# Designing a minibinder against a PqqD family protein

The target is a PqqD family protein from Planctomycetota, possibly one domain of a longer chain. Its site combines a set of strands and their loops with a neighbouring, largely hydrophobic patch on its helices. All structures and binding outcomes here come from computation, not measurement.

Target sequence: MSNKQCAFVKRGKNTCRNPAIEGFDFCKSHIDQIDSVLRYKVPDHVRLESSSNELGFIFDANLGHVYYLNTPGTYIFSLMKENKPLPEIVRMVSKRYRVDSTKVLSDFRDFYNNLVDLGLIAKHEAS

Starting minibinder, 69 residues: MKLLIFKKPKEDLDYDDVKAIYEFLIRIYKENGLDDKADELEKILEEIKKDKGKNNFEKYFEEMFKIIQ

Modelled complex:
Amino acid sequence: MSNKQCAFVKRGKNTCRNPAIEGFDFCKSHIDQIDSVLRYKVPDHVRLESSSNELGFIFDANLGHVYYLNTPGTYIFSLMKENKPLPEIVRMVSKRYRVDSTKVLSDFRDFYNNLVDLGLIAKHEAS
Amino acid sequence: MKLLIFKKPKEDLDYDDVKAIYEFLIRIYKENGLDDKADELEKILEEIKKDKGKNNFEKYFEEMFKIIQ
């Protein structure tokens, strides 16, 4: 078990006293909470094409739109298409780009909302 | 970290857009050993080049989907 404290932030404050799970920046409780709030599915008609994770295109076959992604966006969207758990996405992106996990999570939430607004992901409702 | 996404509707695609998309897909498909699909895209790319200077490249975006699906 890591001695690292959970990095979860609510209303701009880190009040969680729980230890982070080994290999993650969050405790189990907050990992589960993050996963439950940001559920999604990338529809089959939304195709990602990328080269070595540098630049990417998203093609929406239903609406006939093309979307251009920068390198970090392409990497993140590829992980989303693989259905990686969100805490793992945050860890992988934080490591790859050397960005704090809290900042990565904030940026991911903004990206998530943008993708929903564009119709490129569907919110997955818990039944 | 900046996560940038830019939408371009198919009716707004110009020659440069369609050419770039086709060249990108051809390279990816060749790298992955999908030569038949890359060859199909190359044939259409030659038609795209004949249409340089015109408008209405939306049809080539639609043809692309027949191949990549």

At the outset, the binder's strand pairs with target V66 and Y68, and its N-terminal loop lies by target P72 and F111. Its first and third helices cover target E49, F57 and F59. Each step mutates the incumbent, the best design so far, and is compared with it. Mutated positions always belong to the binder.

## The strand and its flanking helices

Step 1 changes L to Q at position 13, which grazes target V66 and Y68, and F to M at position 61, which rests on target F59, G64, H65 and V66. Predicted binding goes down, and the variant has no reliable pose. Losing the broad aromatic ring may be responsible, though the two mutations cannot be separated.

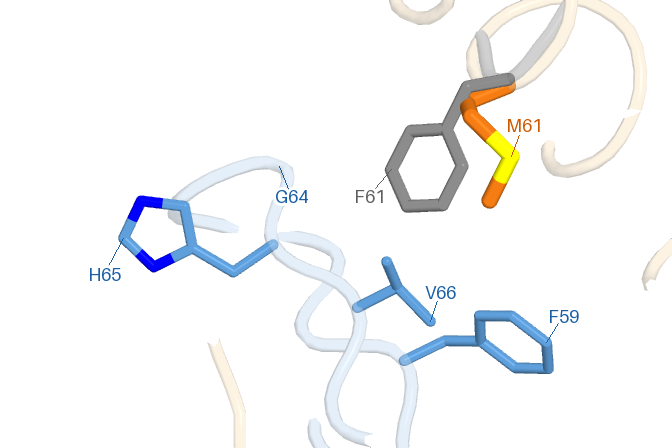
F to M at position 61 near target F59, G64, H65 and V66, overlaid on the incumbent's pose, with the old side chain gray, the new one orange and target residues blue. The close-ups each come from a single predicted structure, whose polar contacts are dashed; the text counts only contacts that most of the models share.

Step 2 changes M to L at position 1, F to L at 6, K to L at 8 and L to R at 25. Binder M1 touches target P72, V93, Y97 and V104, F6 and K8 lie against target Y68, and L25 meets target E49. The change hurts predicted binding. No trustworthy pose emerges to show which mutation matters.

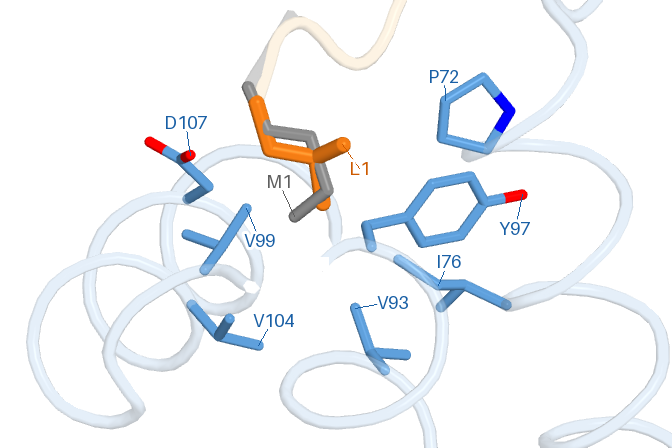
M to L at position 1, with target P72, V93, Y97 and V104 among its neighbours.

Step 3 changes P to S at position 9, D to E at 17, F to N at 24 and N to K at 32. Binder P9 grazes target G64 and H65, D17 hydrogen-bonds to target Y68, F24 covers target E49, S50, S51 and F57, and N32 has no lasting contact. The set is a predicted gain and becomes the incumbent.

Binder K32 now forms a salt bridge with target E49, and binder Y29 hydrogen-bonds to the same carboxylate. Binder N24 keeps only target F57, while S9 and E17 make little contact. Replacing a bulky ring near E49 with polar partners may suit that acid, but no mutation is isolated.

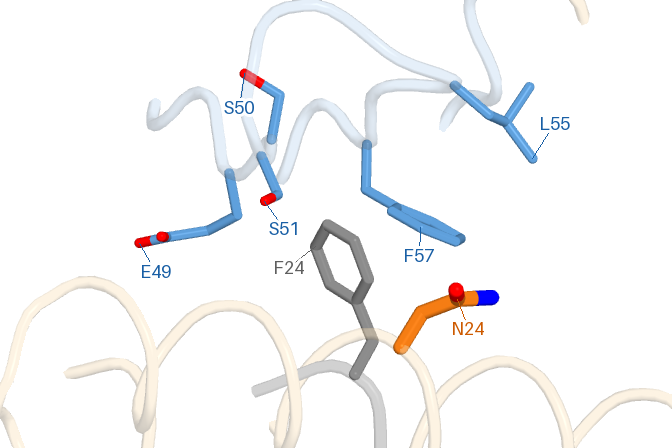
F to N at position 24, beside target E49, S50, S51 and F57.

Step 4 changes M to S at position 1, L to E at 3, I to V at 21 and Y to H at 29. Binder M1 and L3 lie on the helical patch, L3 against target P72, I76, D107 and F111. Binder I21 touches target Y68, and Y29 bonds to target E49. Relative to the incumbent, the modelled association weakens, with no dependable pose. One plausible cause is placing an acid among nonpolar residues and next to target D107.

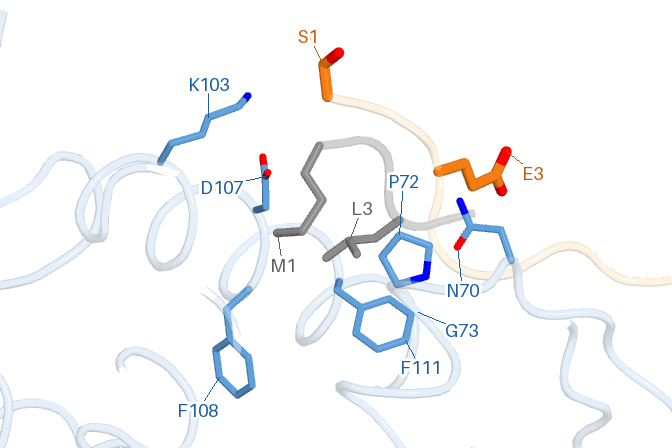
M to S at position 1 and L to E at 3, overlaid on the incumbent's pose near target P72, D107 and F111.

Step 5 changes L to I at position 4, which touches target N70 and hydrogen-bonds to it through the backbone. Here predicted binding holds steady, and the incumbent stays. The contacts are unchanged, as expected for bonds that need no particular side chain.

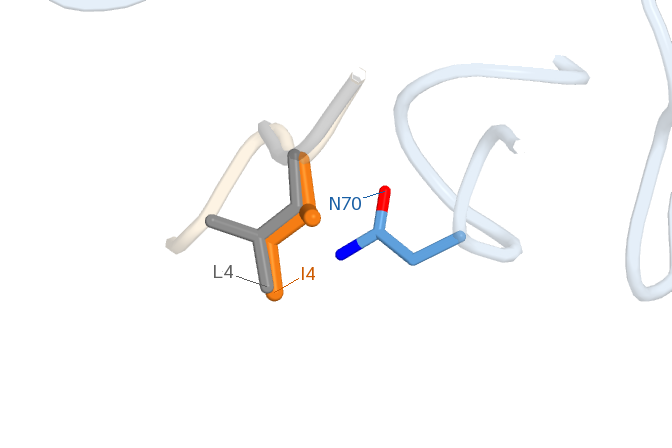
L to I at position 4, beside target N70.

Step 6 changes L to Q at position 3, F to Q at 6, I to S at 21 and E to D at 31. Binder L3 sits in the helical patch, F6 and I21 touch target Y68, and E31 hydrogen-bonds to target S51. Predicted binding is impaired, and the pose is uncertain. Making several hydrophobic contacts polar at once probably costs too much burial.

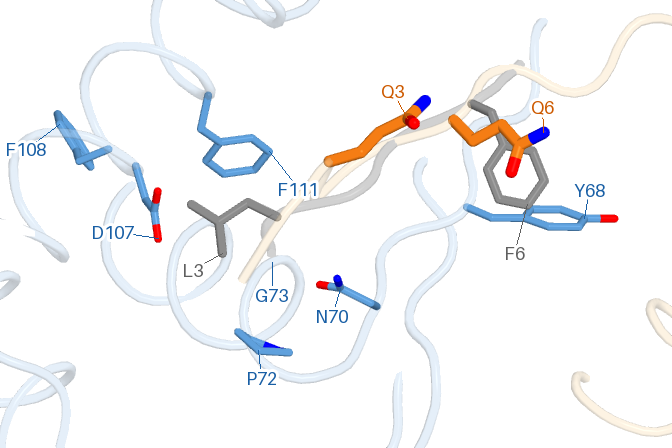
L to Q at position 3 and F to Q at 6, near target Y68, P72 and F111.

## Around target E49, F59 and the helical patch

Step 7 changes L to I at position 4, beside target N70, and Y to F at 29, whose hydroxyl bonds to target E49. Predicted binding is flat, so neither is kept. Binder I4 retains its contacts, and F29 still leans on E49 without the hydrogen bond, suggesting that this neutral bond adds little.

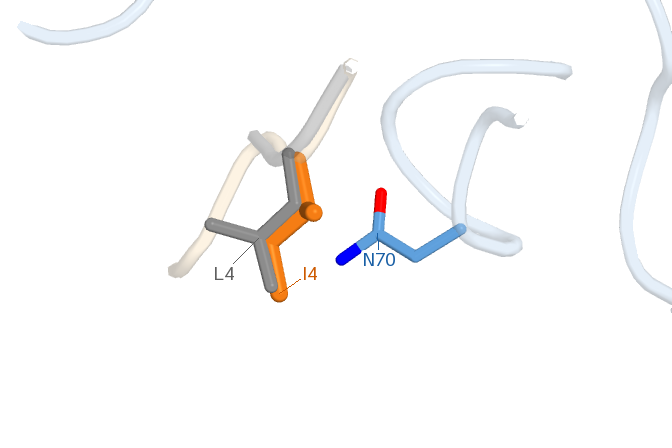
L to I at position 4, next to target N70.

Step 8 changes N to H at position 24, against target F57, and I to S at 68, against target F59. The change is neutral for predicted binding and is dropped. Binder H24 keeps F57, S68 touches target E49 instead of F59, and K10 gains a backbone bond to target G64. Both mutated positions seem to have some latitude.

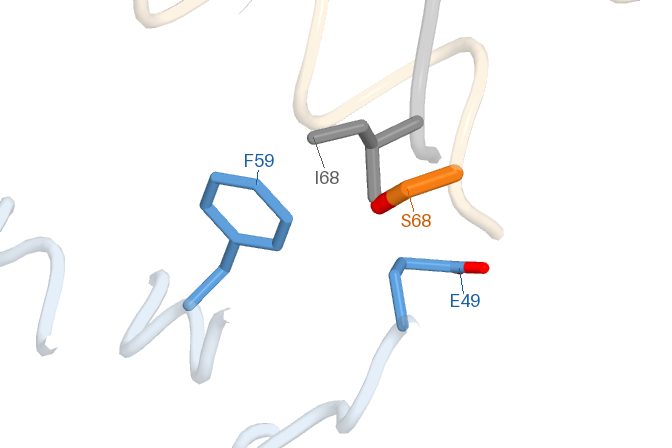
I to S at position 68, with target E49 and F59.

Step 9 changes F to L at position 6, I to V at 28 and F to Y at 65. Binder F6 lies on target Y68, I28 on target S50, and F65 on target F59, A61, G64 and V66. The set is a predicted loss, with no credible pose. The smaller side chains may pack less well, or the added hydroxyl may fit poorly in nonpolar surroundings.

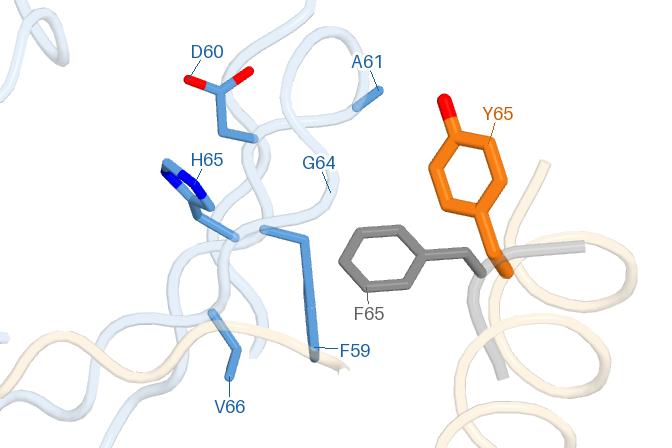
F to Y at position 65, near target F59, A61, G64 and V66.

Step 10 changes L to M at position 3, which contacts target P72, I76, D107 and F111. The modelled association is essentially unaltered, and L stays. Binder M3 keeps those neighbours and adds target G73, so the patch appears to accept another hydrophobic shape.

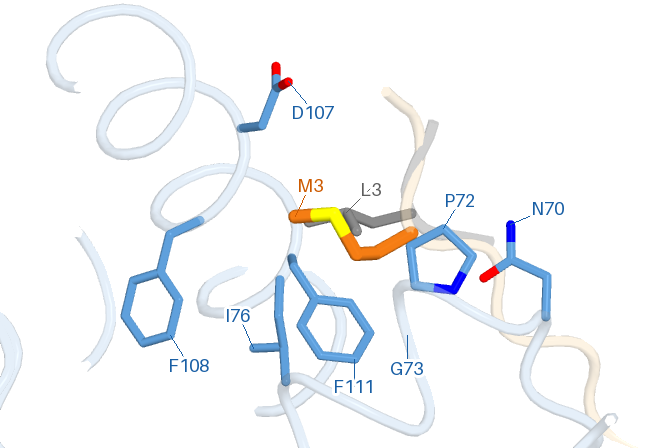
L to M at position 3, among target P72, G73, I76, D107 and F111.

Step 11 changes Y to K at position 29, the hydrogen-bond partner of target E49. Here the mutation raises predicted binding and is carried forward. Binder K29 forms a salt bridge with E49, while S9 and K10 gain hydrogen bonds to target H65 and G64. Since Y and F performed alike, the positive charge is the likely advantage.

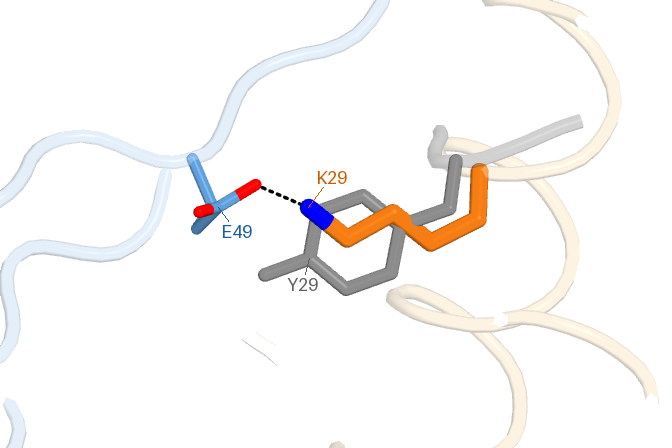
Y to K at position 29, facing target E49.

## The strand and the N-terminal loop

Step 12 changes I to Y at position 5, which touches target Y67, L69, F111 and L118, and F to K at 6, which pairs with target Y68. Predicted binding is improved, and both enter the incumbent.

Binder Y5 now bonds to the backbone of target Y68 and lies against Y68, L69 and N70, while K6 keeps the old pairing. Binder L4 reaches target Y67, L3 bonds to the N70 backbone, and M1 leaves target P72, V93 and Y97. The segment seems to settle into a better-fitting register, though neither mutation can take the credit alone.

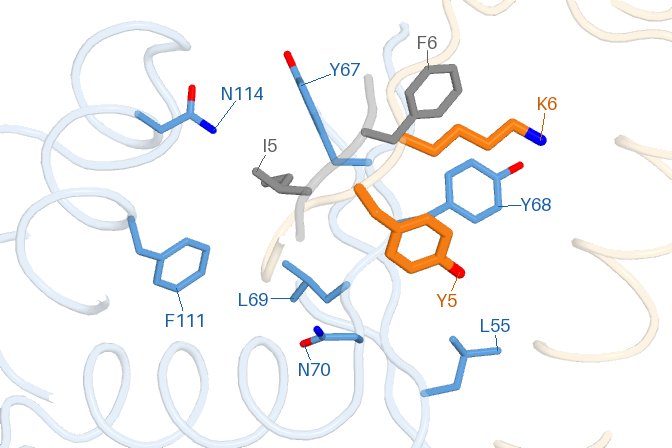
I to Y at position 5 and F to K at 6, along target Y67, Y68, L69 and N70.

Step 13 changes K to R at position 6, K to F at 7 and K to F at 29. These lysines respectively pair with target Y68, touch target H65 and Y67, and form the salt bridge with target E49. Predicted binding falls sharply.

Binder R6 and F7 keep the same partners, but F29 scarcely reaches E49, and binder K32 takes over the bridge. Binder S9 also loses its bond to target H65. Removing the charge at 29 probably contributes, but F there matched Y in step 7, so the drop may also reflect the bulkier strand residues.

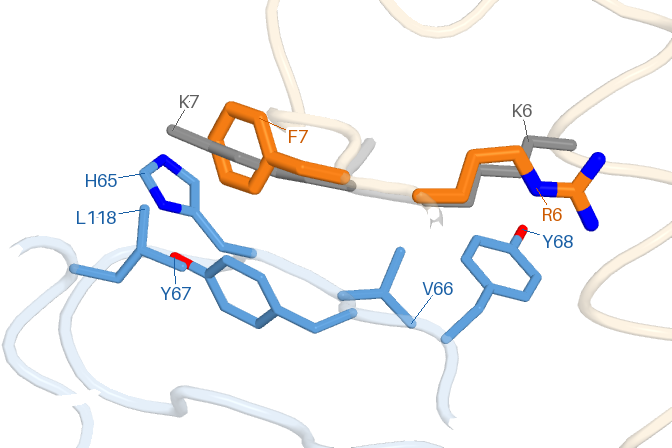
K to R at position 6 and K to F at 7, beside target H65, V66, Y67 and Y68.

Step 14 changes L to F at position 3, which now touches target P72, G73 and F111 and bonds to the N70 backbone. The change is neutral for predicted binding and is not retained. The ring additionally reaches target I76 and D107, without evident benefit.

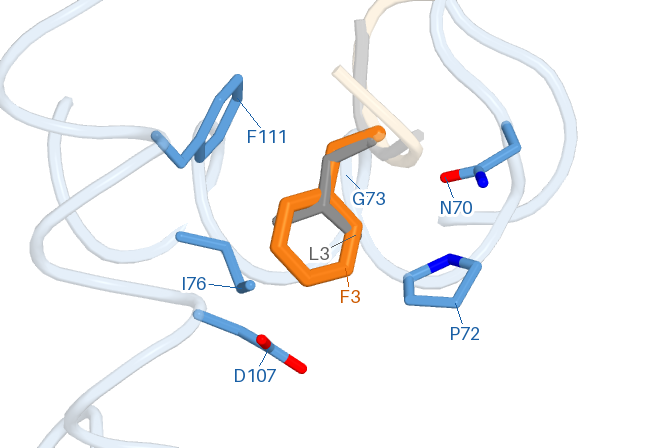
L to F at position 3, among target P72, G73, I76, D107 and F111.

## The helix faces and the ends of the strand

Step 15 changes R to I at position 27, which has no persistent target contact. It is predicted to be binding-neutral, and R stays. Binder I27 is also out of contact, which probably explains the indifference, although binder E31 now touches target S52.

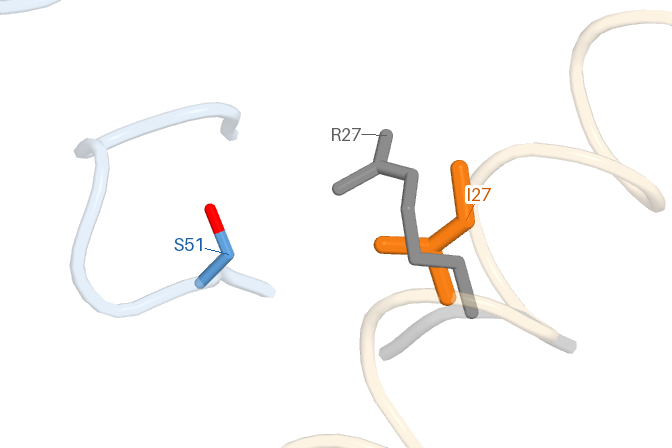
R to I at position 27, with target S51.

Step 16 changes L to F at position 3, K to V at 7 and F to M at 65. Binder L3 sits on target P72, G73 and F111, K7 on target H65 and Y67, and F65 on target F59, D60 and A61. The modelled association strengthens, and all three are carried forward.

Binder F3 again adds target I76 and D107, V7 keeps only target Y67, and M65 keeps target F59 and A61. F3 alone was neutral, so the gain probably needs at least one of the others. Valine favors strand geometry, and flexible methionine may fit more easily against F59.

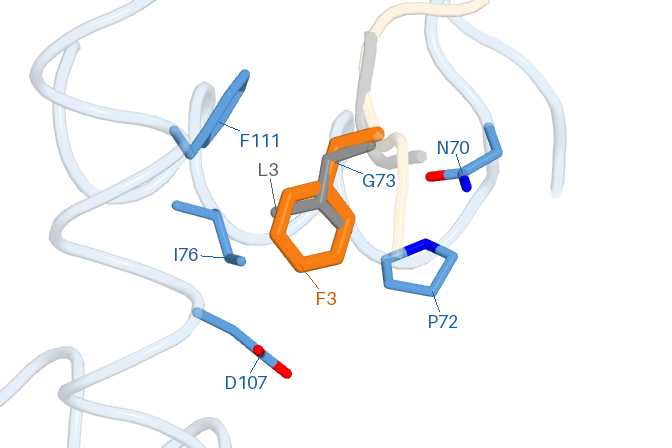
L to F at position 3, beside target N70, P72, I76 and F111.

Step 17 changes K to Y at position 10, which touches target G64 and bonds to its backbone. Here the mutation lowers predicted binding and is discarded. Binder Y10 keeps both interactions, while I21 loses target F57 and F61 gains target V66. These shifts do not clearly explain the loss.

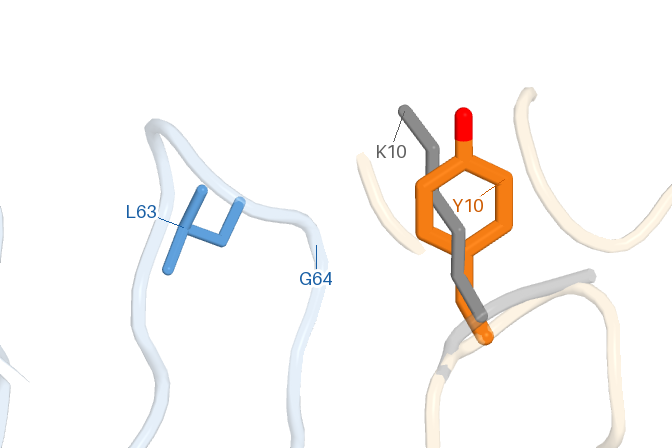
K to Y at position 10, near target L63 and G64.

Step 18 changes F to L at position 3, L to I at 4 and R to I at 27. Binder F3 spans the helical patch, L4 touches target Y67 and L69, and R27 brushes target S51 and E54. Predicted binding is preserved, and the incumbent stands. Binder L3 gives up target P72, I76 and D107, I4 adds target F111, and I27 makes no lasting contact. Either hydrophobic arrangement seems adequate.

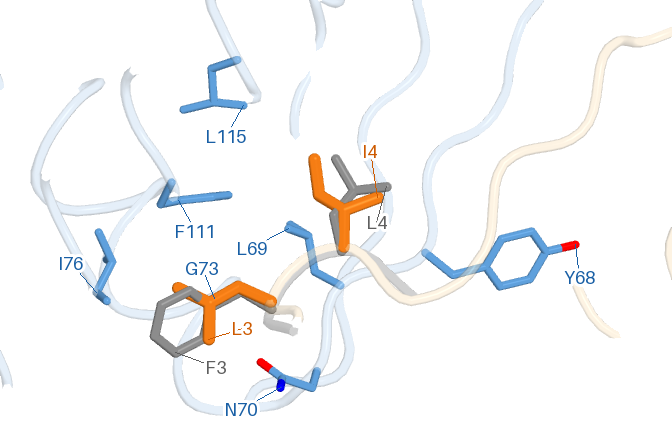
F to L at position 3 and L to I at 4, near target L69, G73 and F111.

Step 19 changes R to I at position 27, at the fringe of target S51 and E54, and E to K at 63, away from the target. Predicted binding is flat, and neither is adopted. Both new side chains stay clear of the target, likely explaining the lack of effect, though binder I21 loses target F57.

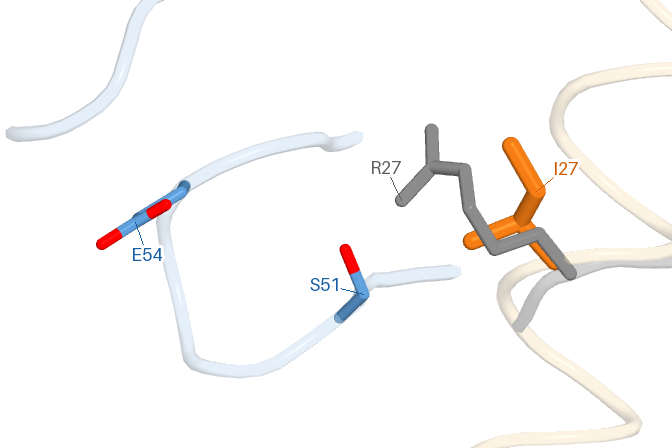
R to I at position 27, with target S51 and E54.

## The whole interface

The best design comes from step 16 and carries the mutations of steps 3, 11, 12 and 16. It is predicted to bind far better than the start, with a well-defined modelled interface.

Final sequence: MKFLYKVKSKEDLDYDEVKAIYENLIRIKKEKGLDDKADELEKILEEIKKDKGKNNFEKYFEEMMKIIQ

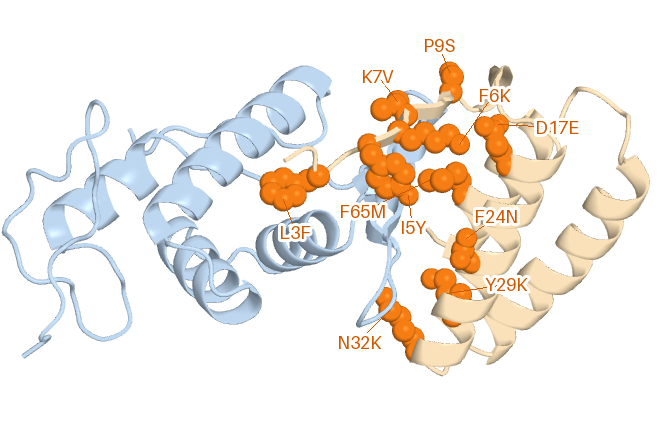
The final complex, with the target pale blue, the binder pale orange and side chains that differ from the start as orange spheres.

The predictions favor a binder whose backbone, from position 3 to 10, pairs with target N70, Y68, V66 and G64. Along it, they favor a sizeable hydrophobic residue at 3 facing target F111, L or I at 4, and Y5, K6 and V7 as a set. On the helices, they favor K at 29 for target E49, with nonpolar I21, L25, F61, M64 and M65 around target F57 and F59. Positions 27 and 63 appear to matter little.

The predictions disfavor Y at 10, and F at 29 combined with bulkier residues at 6 and 7. Polar residues at 3 and smaller ones at 21 also look risky, although they appear only alongside other mutations.